# Fitting a minibinder to a LAGLIDADG homing endonuclease

A tryptophan projects from a loop of the target, a LAGLIDADG homing endonuclease from Bdelloidea, beside strands bearing aromatic and positively charged side chains.

Target sequence, possibly a single domain: MTDIAKVFNIYSTESNQNQENENFDSEQIKRVNASVNQDFSKSYVRIIIKIPQMKTKLNWRKFTRVAKNGLITKATYHGTRVCFEFILNQGKSTETKYEYSSREPFHGPIEYNKSYLKYKDEYIIWFIHKFQPW

Starting binder, a helical design of 76 residues: SERARELRRDVERRMARFADAIAAVDPEFAERLRAVFRELERLYGDDDEGFVERWEFQFEDPAEEFIAEARRRAAA

Folding the sequences together gives this model.
Amino acid sequence: MTDIAKVFNIYSTESNQNQENENFDSEQIKRVNASVNQDFSKSYVRIIIKIPQMKTKLNWRKFTRVAKNGLITKATYHGTRVCFEFILNQGKSTETKYEYSSREPFHGPIEYNKSYLKYKDEYIIWFIHKFQPW
Amino acid sequence: SERARELRRDVERRMARFADAIAAVDPEFAERLRAVFRELERLYGDDDEGFVERWEFQFEDPAEEFIAEARRRAAA
């Protein structure tokens, strides 16, 4: 059976349970400005996250575009809230870590099994499925 | 609604067209794609609007890109 969430959704990397002992100041950490539309459709909340200089490419295994020069290091669903971390240009002098956390709870419960991410150049679009229309 | 059901049938035809274009160059990839679409049909059940929205928001643009790429590979 094909696991849609595994194919198109973000999976959580267990980075929050692995304490990193290397706290160097060379890493840039930026909180993203996100555009949240809880009334985007009957089924979806849409979060648009701008990540400057992120590039994308077609991924034949995932049937969509994915990030070429970055990766998600954290993506979690917490009842009515979500959290997100992304690293751009890991291992390079331009390495930048982007963070997003929901500022307020969504209007209702969400269903992570139908939620997914879409990549476009310089944007991550997070479609978060409502458990039922609000 | 009747409109949503008509749109879903159109989406299902577009899904088949997408998978068929891929099958011309990569049959195993096409079968994985068909499995994804079957699972999406199961996941949404009779939620026709949700199914149509899922295609529209996630697949509509990349499907065109993949079909174009498959046609380029088939011509090579």

All structures and binding outcomes here come from computed models of the interface, not from measurements.

At the start, all three binder helices touch that tryptophan, target W60. Each variant is made from, and compared with, the best design so far, called the incumbent.

## L40→M and L43→D

Problem: If you try L40→M and L43→D, what outcome for binding do you anticipate?

Solution: A predicted decline. In helix 2, M40 loses leucine's contact with target I4, and D43 only grazes target K114, where leucine packs. An opposite charge may be a poor replacement for packing, though either substitution could be responsible.

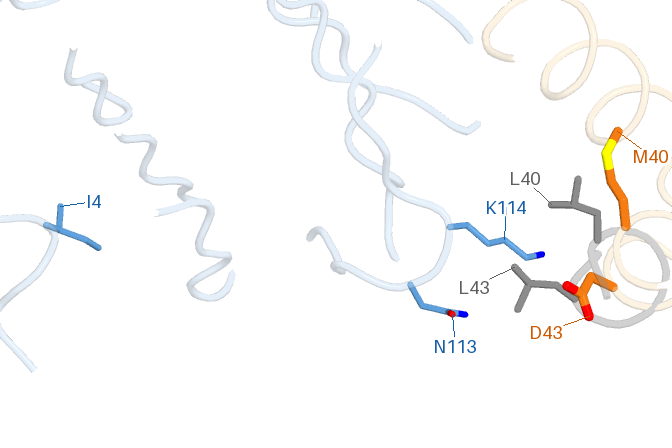
L43→D and L40→M, with old side chains gray, new ones orange, and target I4, N113 and K114 blue. Here and below, any dashes link polar atoms that lie close in one sampled model; the text goes by what most predictions agree on, which may be fewer bonds.

## A35→N and V36→S

Problem: Assume A35→N and V36→S are introduced. Is binding predicted to drop?

Solution: Yes, it is predicted to drop. V36 on helix 2 rests against target I4, F8 and F63, whereas neither new residue makes a lasting contact. Small, polar serine probably suits this greasy patch poorly.

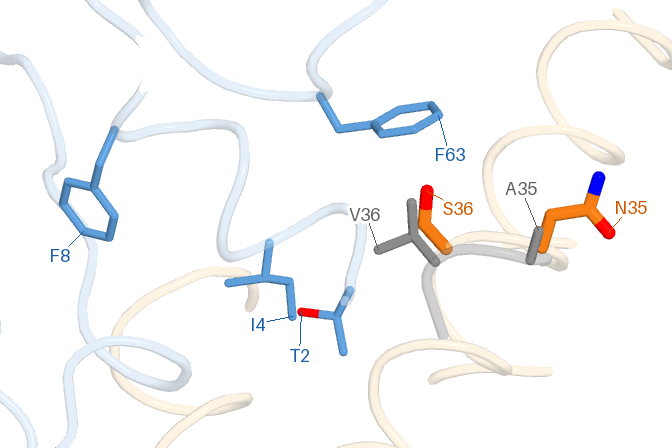
V36→S and A35→N beside target T2, I4, F8 and F63.

## E65→H and F66→A

Problem: Do E65→H and F66→A weaken the interaction?

Solution: Yes, the modelled interaction weakens. In helix 3, H65 lacks glutamate's salt bridge to target R65. A66 still touches target W60 and F63 but no longer reaches L58, N59 or T64. Either loss could matter.

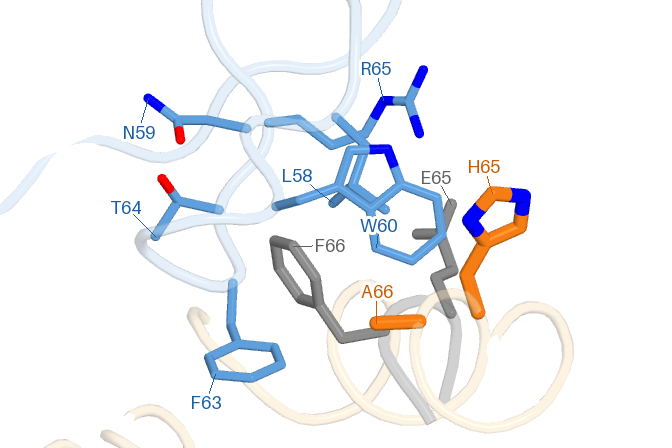
F66→A and E65→H beside target L58, W60, F63 and R65.

## I22→L and Q58→R

Problem: What do you anticipate from I22→L with Q58→R?

Solution: A large predicted decline. L22 in helix 1 adds target F63 to its W60 contact. R58 in helix 3 trades target F8 for T64 and a hydrogen bond to the K62 backbone. Extra positive charge may be unwelcome near this basic loop, and helix 2 also loses packing.

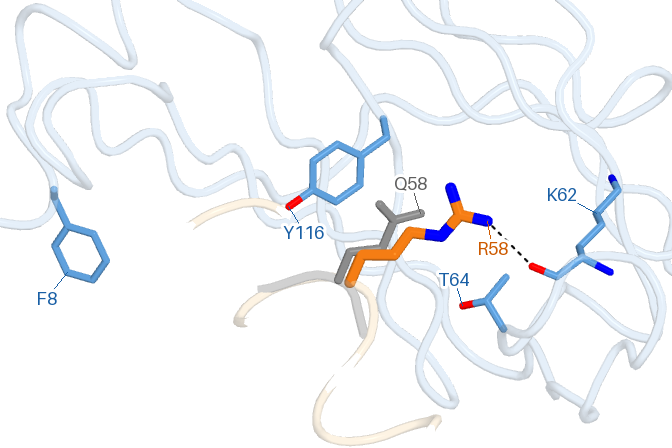
Q58→R beside target F8, K62, T64 and Y116.

## V36→T and G50→T

Problem: Suppose V36→T and G50→T are made. Is binding predicted to drop?

Solution: Yes, a steep drop is predicted. Threonine brings a hydroxyl to helix 2's hydrophobic contact and adds bulk where helix 3's G50 skims target S43. The variant cannot be placed reliably on the target, so the cause is uncertain.

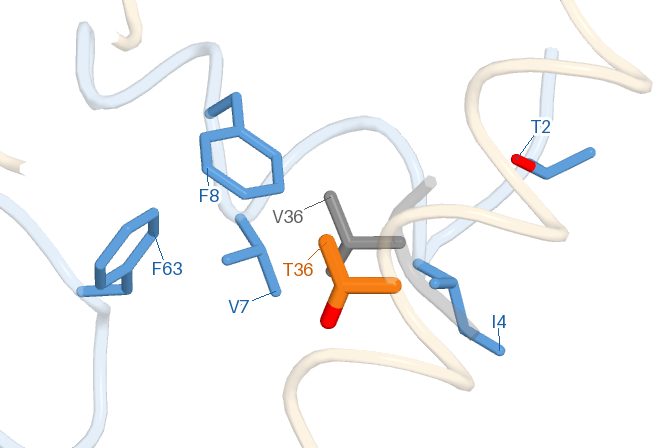
V36→T with target I4, V7, F8 and F63.

## F29→R

Problem: Does F29→R weaken the interaction?

Solution: No, it is predicted to tighten greatly, and this variant becomes the incumbent. Phenylalanine on helix 2 touches target W60 and F63. Arginine keeps only W60, while binder F59 gains target T64. Arginine can lie against an aromatic ring while keeping its charge hydrated, which may help, but the contacts hardly explain so large a gain.

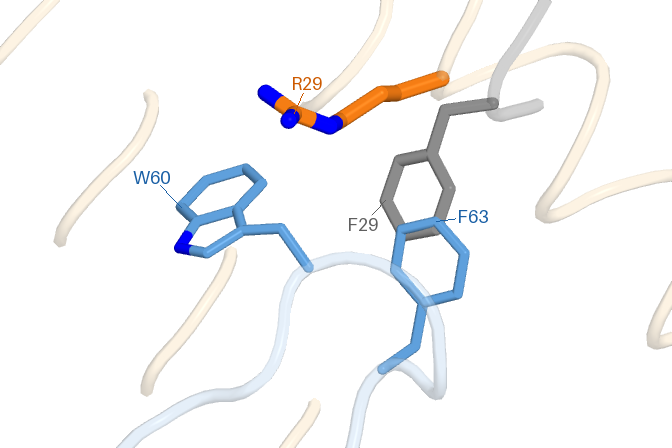
F29→R beside target W60 and F63.

## R32→D

Problem: If you try R32→D, what happens to binding?

Solution: Essentially no predicted change, so R32 stays. Aspartate on helix 2 removes a positive charge near target R61 and still touches target F63. That repulsion apparently costs little.

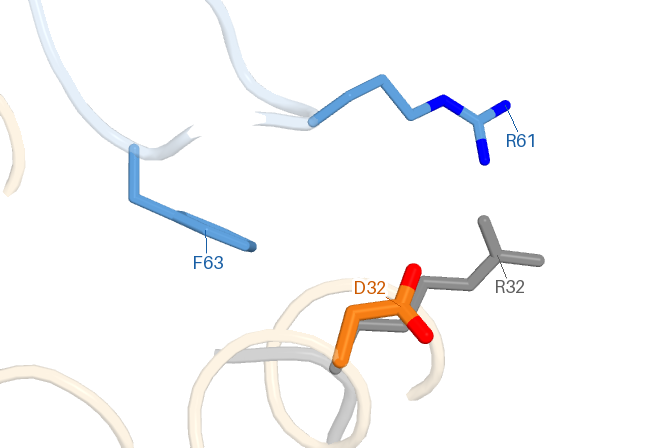
R32→D beside target R61 and F63.

## A68→E

Problem: Assume A68→E is introduced. Is binding predicted to drop?

Solution: No, it is predicted to stay level, and the incumbent stands. Neither residue at this helix 3 position engages the target steadily, which probably explains the indifference.

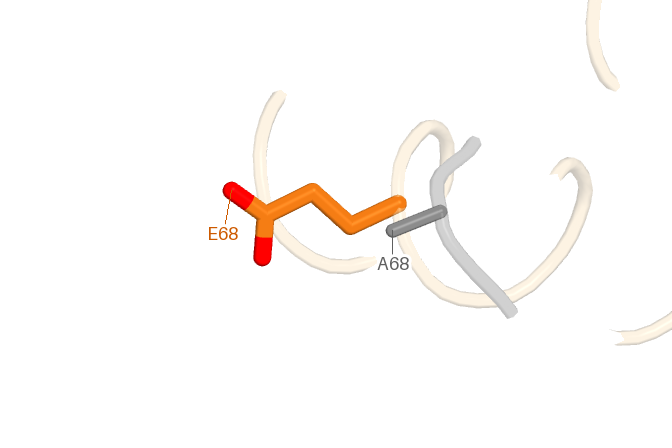
A68→E, with no target residue near enough to draw.

## L40→R and L43→V

Problem: Do L40→R and L43→V weaken the interaction?

Solution: Yes, it is predicted to weaken. Position 40 has no stable target contact before or after, and V43 still meets target K114. Binder D61 gains a salt bridge to target K120, while binder F59 leaves target T64. These shifts offer no clear explanation.

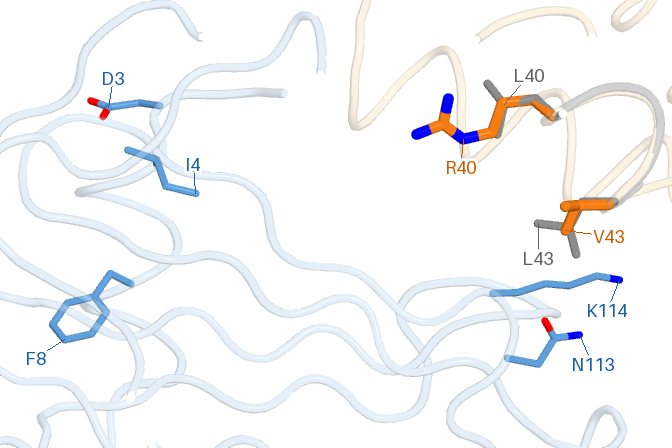
L43→V and L40→R beside target I4, F8 and K114.

## L43→Y and F66→W

Problem: What do you expect from L43→Y with F66→W?

Solution: A large decline in predicted binding. Y43 adds a hydrogen bond to the backbone of target K114, and W66 keeps all of phenylalanine's partners, but binder F59 loses target T64. The bigger rings may strain the fit, though the contacts do not establish this.

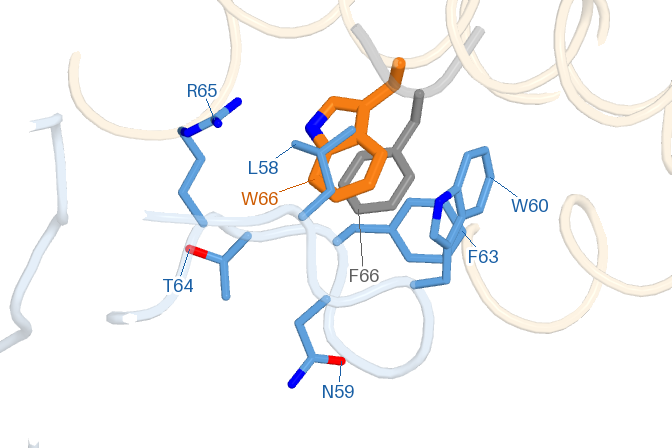
F66→W beside target L58, N59, W60, F63 and T64.

## I22→W and F57→N

Problem: Suppose I22→W and F57→N are made. Is binding predicted to drop?

Solution: Yes, a drop is predicted. W22 stays on target W60. N57 in helix 3 gives up target F40 and hydrogen-bonds to Y116, while binder F66 loses target N59 and T64. New polar contacts may not repay the lost packing.

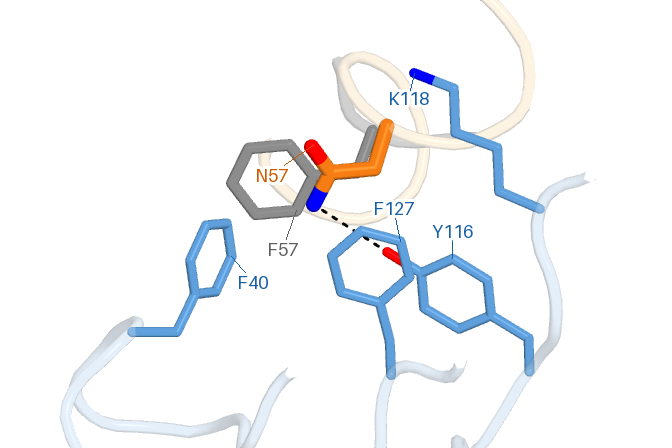
F57→N beside target F40, Y116, K118 and F127.

## R32→T and E53→M

Problem: Do R32→T and E53→M weaken the interaction?

Solution: No, the modelled interaction tightens, and both join R29 in the incumbent. On helix 3, E53 scarcely reaches the target, whereas M53 nestles against target F40, Y44 and F127. T32 keeps target F63 without placing a like charge near R61. Flexible, nonpolar methionine plausibly suits the aromatic cluster, but neither substitution is tested alone.

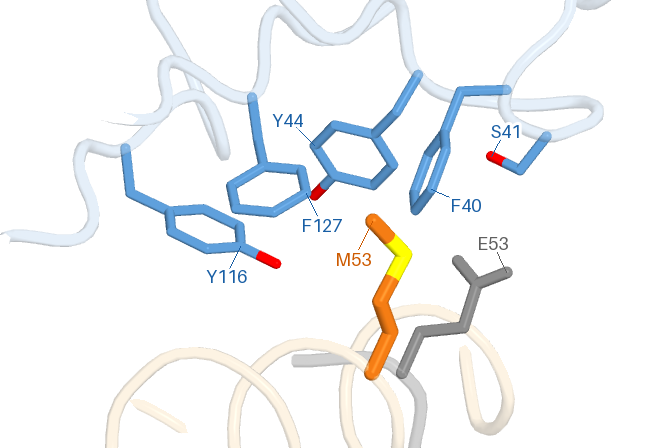
E53→M beside target F40, Y44 and F127.

## F59→I and F66→V

Problem: If you try F59→I and F66→V, what do you anticipate?

Solution: A predicted decline. Both helix 3 positions lose target T64, and V66 also falls short of target L58 and N59. The smaller, branched side chains seem unable to span the surface that the rings cover.

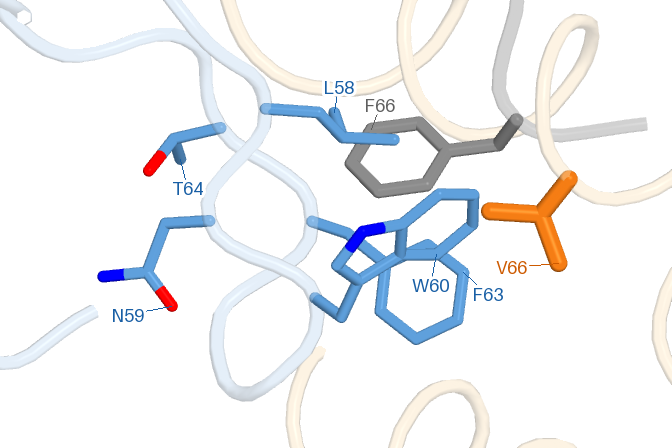
F66→V beside target L58, N59, W60, F63 and T64.

## F57→E and F59→H

Problem: Assume F57→E and F59→H are introduced. Is binding predicted to drop?

Solution: No, it is predicted to hold level, and neither is kept. E57 exchanges packing against target F40 and a backbone hydrogen bond to K118 for a K118 salt bridge. H59 swaps packing for a hydrogen bond to target F63's backbone. Polar gains may offset the losses here.

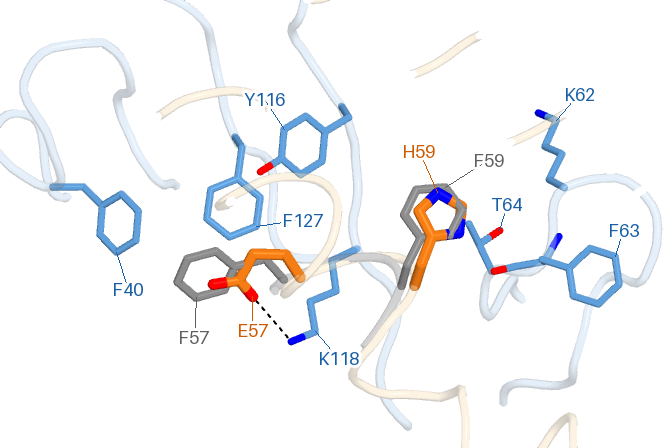
F57→E and F59→H beside target F40, F63, K118 and F127.

## Q58→S and P62→I

Problem: Do Q58→S and P62→I weaken the interaction?

Solution: Yes, the computed interaction weakens. Q58 lies against target T64 and Y116 and hydrogen-bonds to the L117 backbone, while serine merely brushes Y116. I62, also in helix 3, picks up target T64, apparently without compensating.

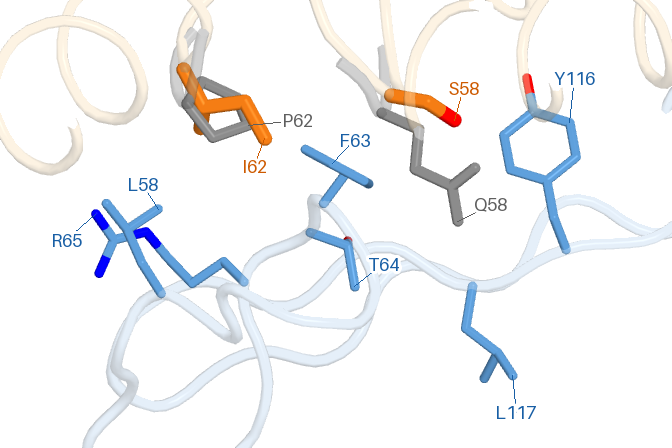
P62→I and Q58→S beside target T64, Y116 and L117.

## R29→M

Problem: What outcome do you expect from R29→M?

Solution: A predicted decline. Methionine keeps target W60 and adds F63, but binder Q58 loses its bond to target L117. Both phenylalanine and methionine trail arginine here, suggesting that a charged tip is worth more than extra hydrophobic contact.

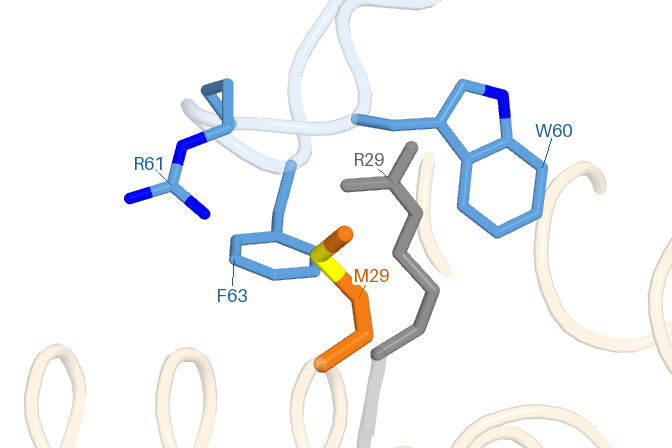
R29→M beside target W60, R61 and F63.

## L33→M and R54→M

Problem: Suppose L33→M and R54→M are made. Is binding predicted to drop?

Solution: Yes, it is predicted to fall sharply. M33 in helix 2 retains target F63, and M54 in helix 3 retains target Y116 and adds F8. Yet binder Q58 and F59 both leave target T64, and Q58 loses its bond to target L117, so the binder may sit less favorably.

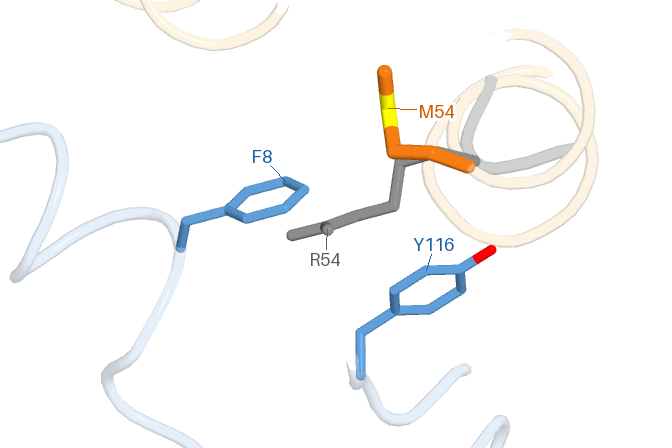
R54→M beside target F8 and Y116, with the old binder laid onto the new pose.

## R54→D and F66→T

Problem: Do R54→D and F66→T weaken the interaction?

Solution: Yes, it is predicted to weaken greatly. Aspartate shortens the side chain facing target Y116 and reverses its charge, while threonine removes the ring beside target W60. Lost packing is plausible, but no trustworthy pose emerges to confirm it.

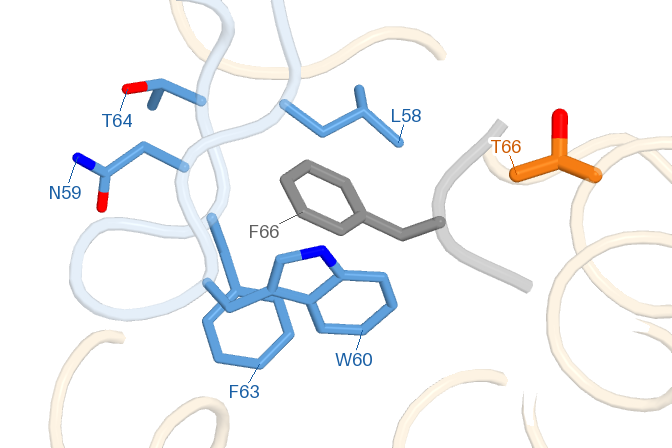
F66→T beside target L58, W60 and F63, with the variant laid onto the earlier design's pose.

## The design with F29→R, R32→T and E53→M

The overall best carries these three substitutions. Its interface is confidently modelled, and its predicted binding is far better than the starting design's.

Final sequence: SERARELRRDVERRMARFADAIAAVDPERAETLRAVFRELERLYGDDDEGFVMRWEFQFEDPAEEFIAEARRRAAA

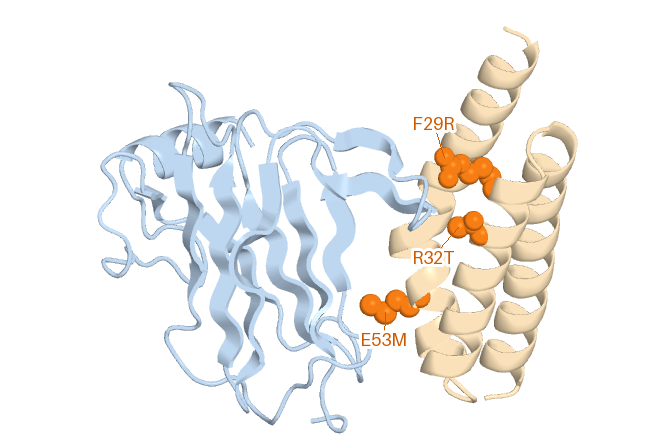
The final complex, with the target pale blue, the binder pale orange and the substituted side chains as orange spheres.

## What this target wants

The predictions favor covering two aromatic patches. Around target W60 and F63, they favor arginine at binder position 29 and phenylalanine at 66, supported by T32 and L33. At target F40, Y44 and F127, they favor nonpolar binder M53, tested only alongside T32. Between the patches, binder R54 and Q58 supply long polar side chains against target Y116. At the edges, binder L43 lies against target K114, and binder E65 pairs with target R65.

Binder positions 57 and 59 tolerate a polar pair that finds partners, and 68 accepts glutamate. The predictions discourage hydrophobic residues at 29, smaller or larger ones at 66, and the replacements tried at 43, 54 and 58, as well as polar residues at 36 in the starting design. Of these warnings, only the one for position 29 rests on single substitutions.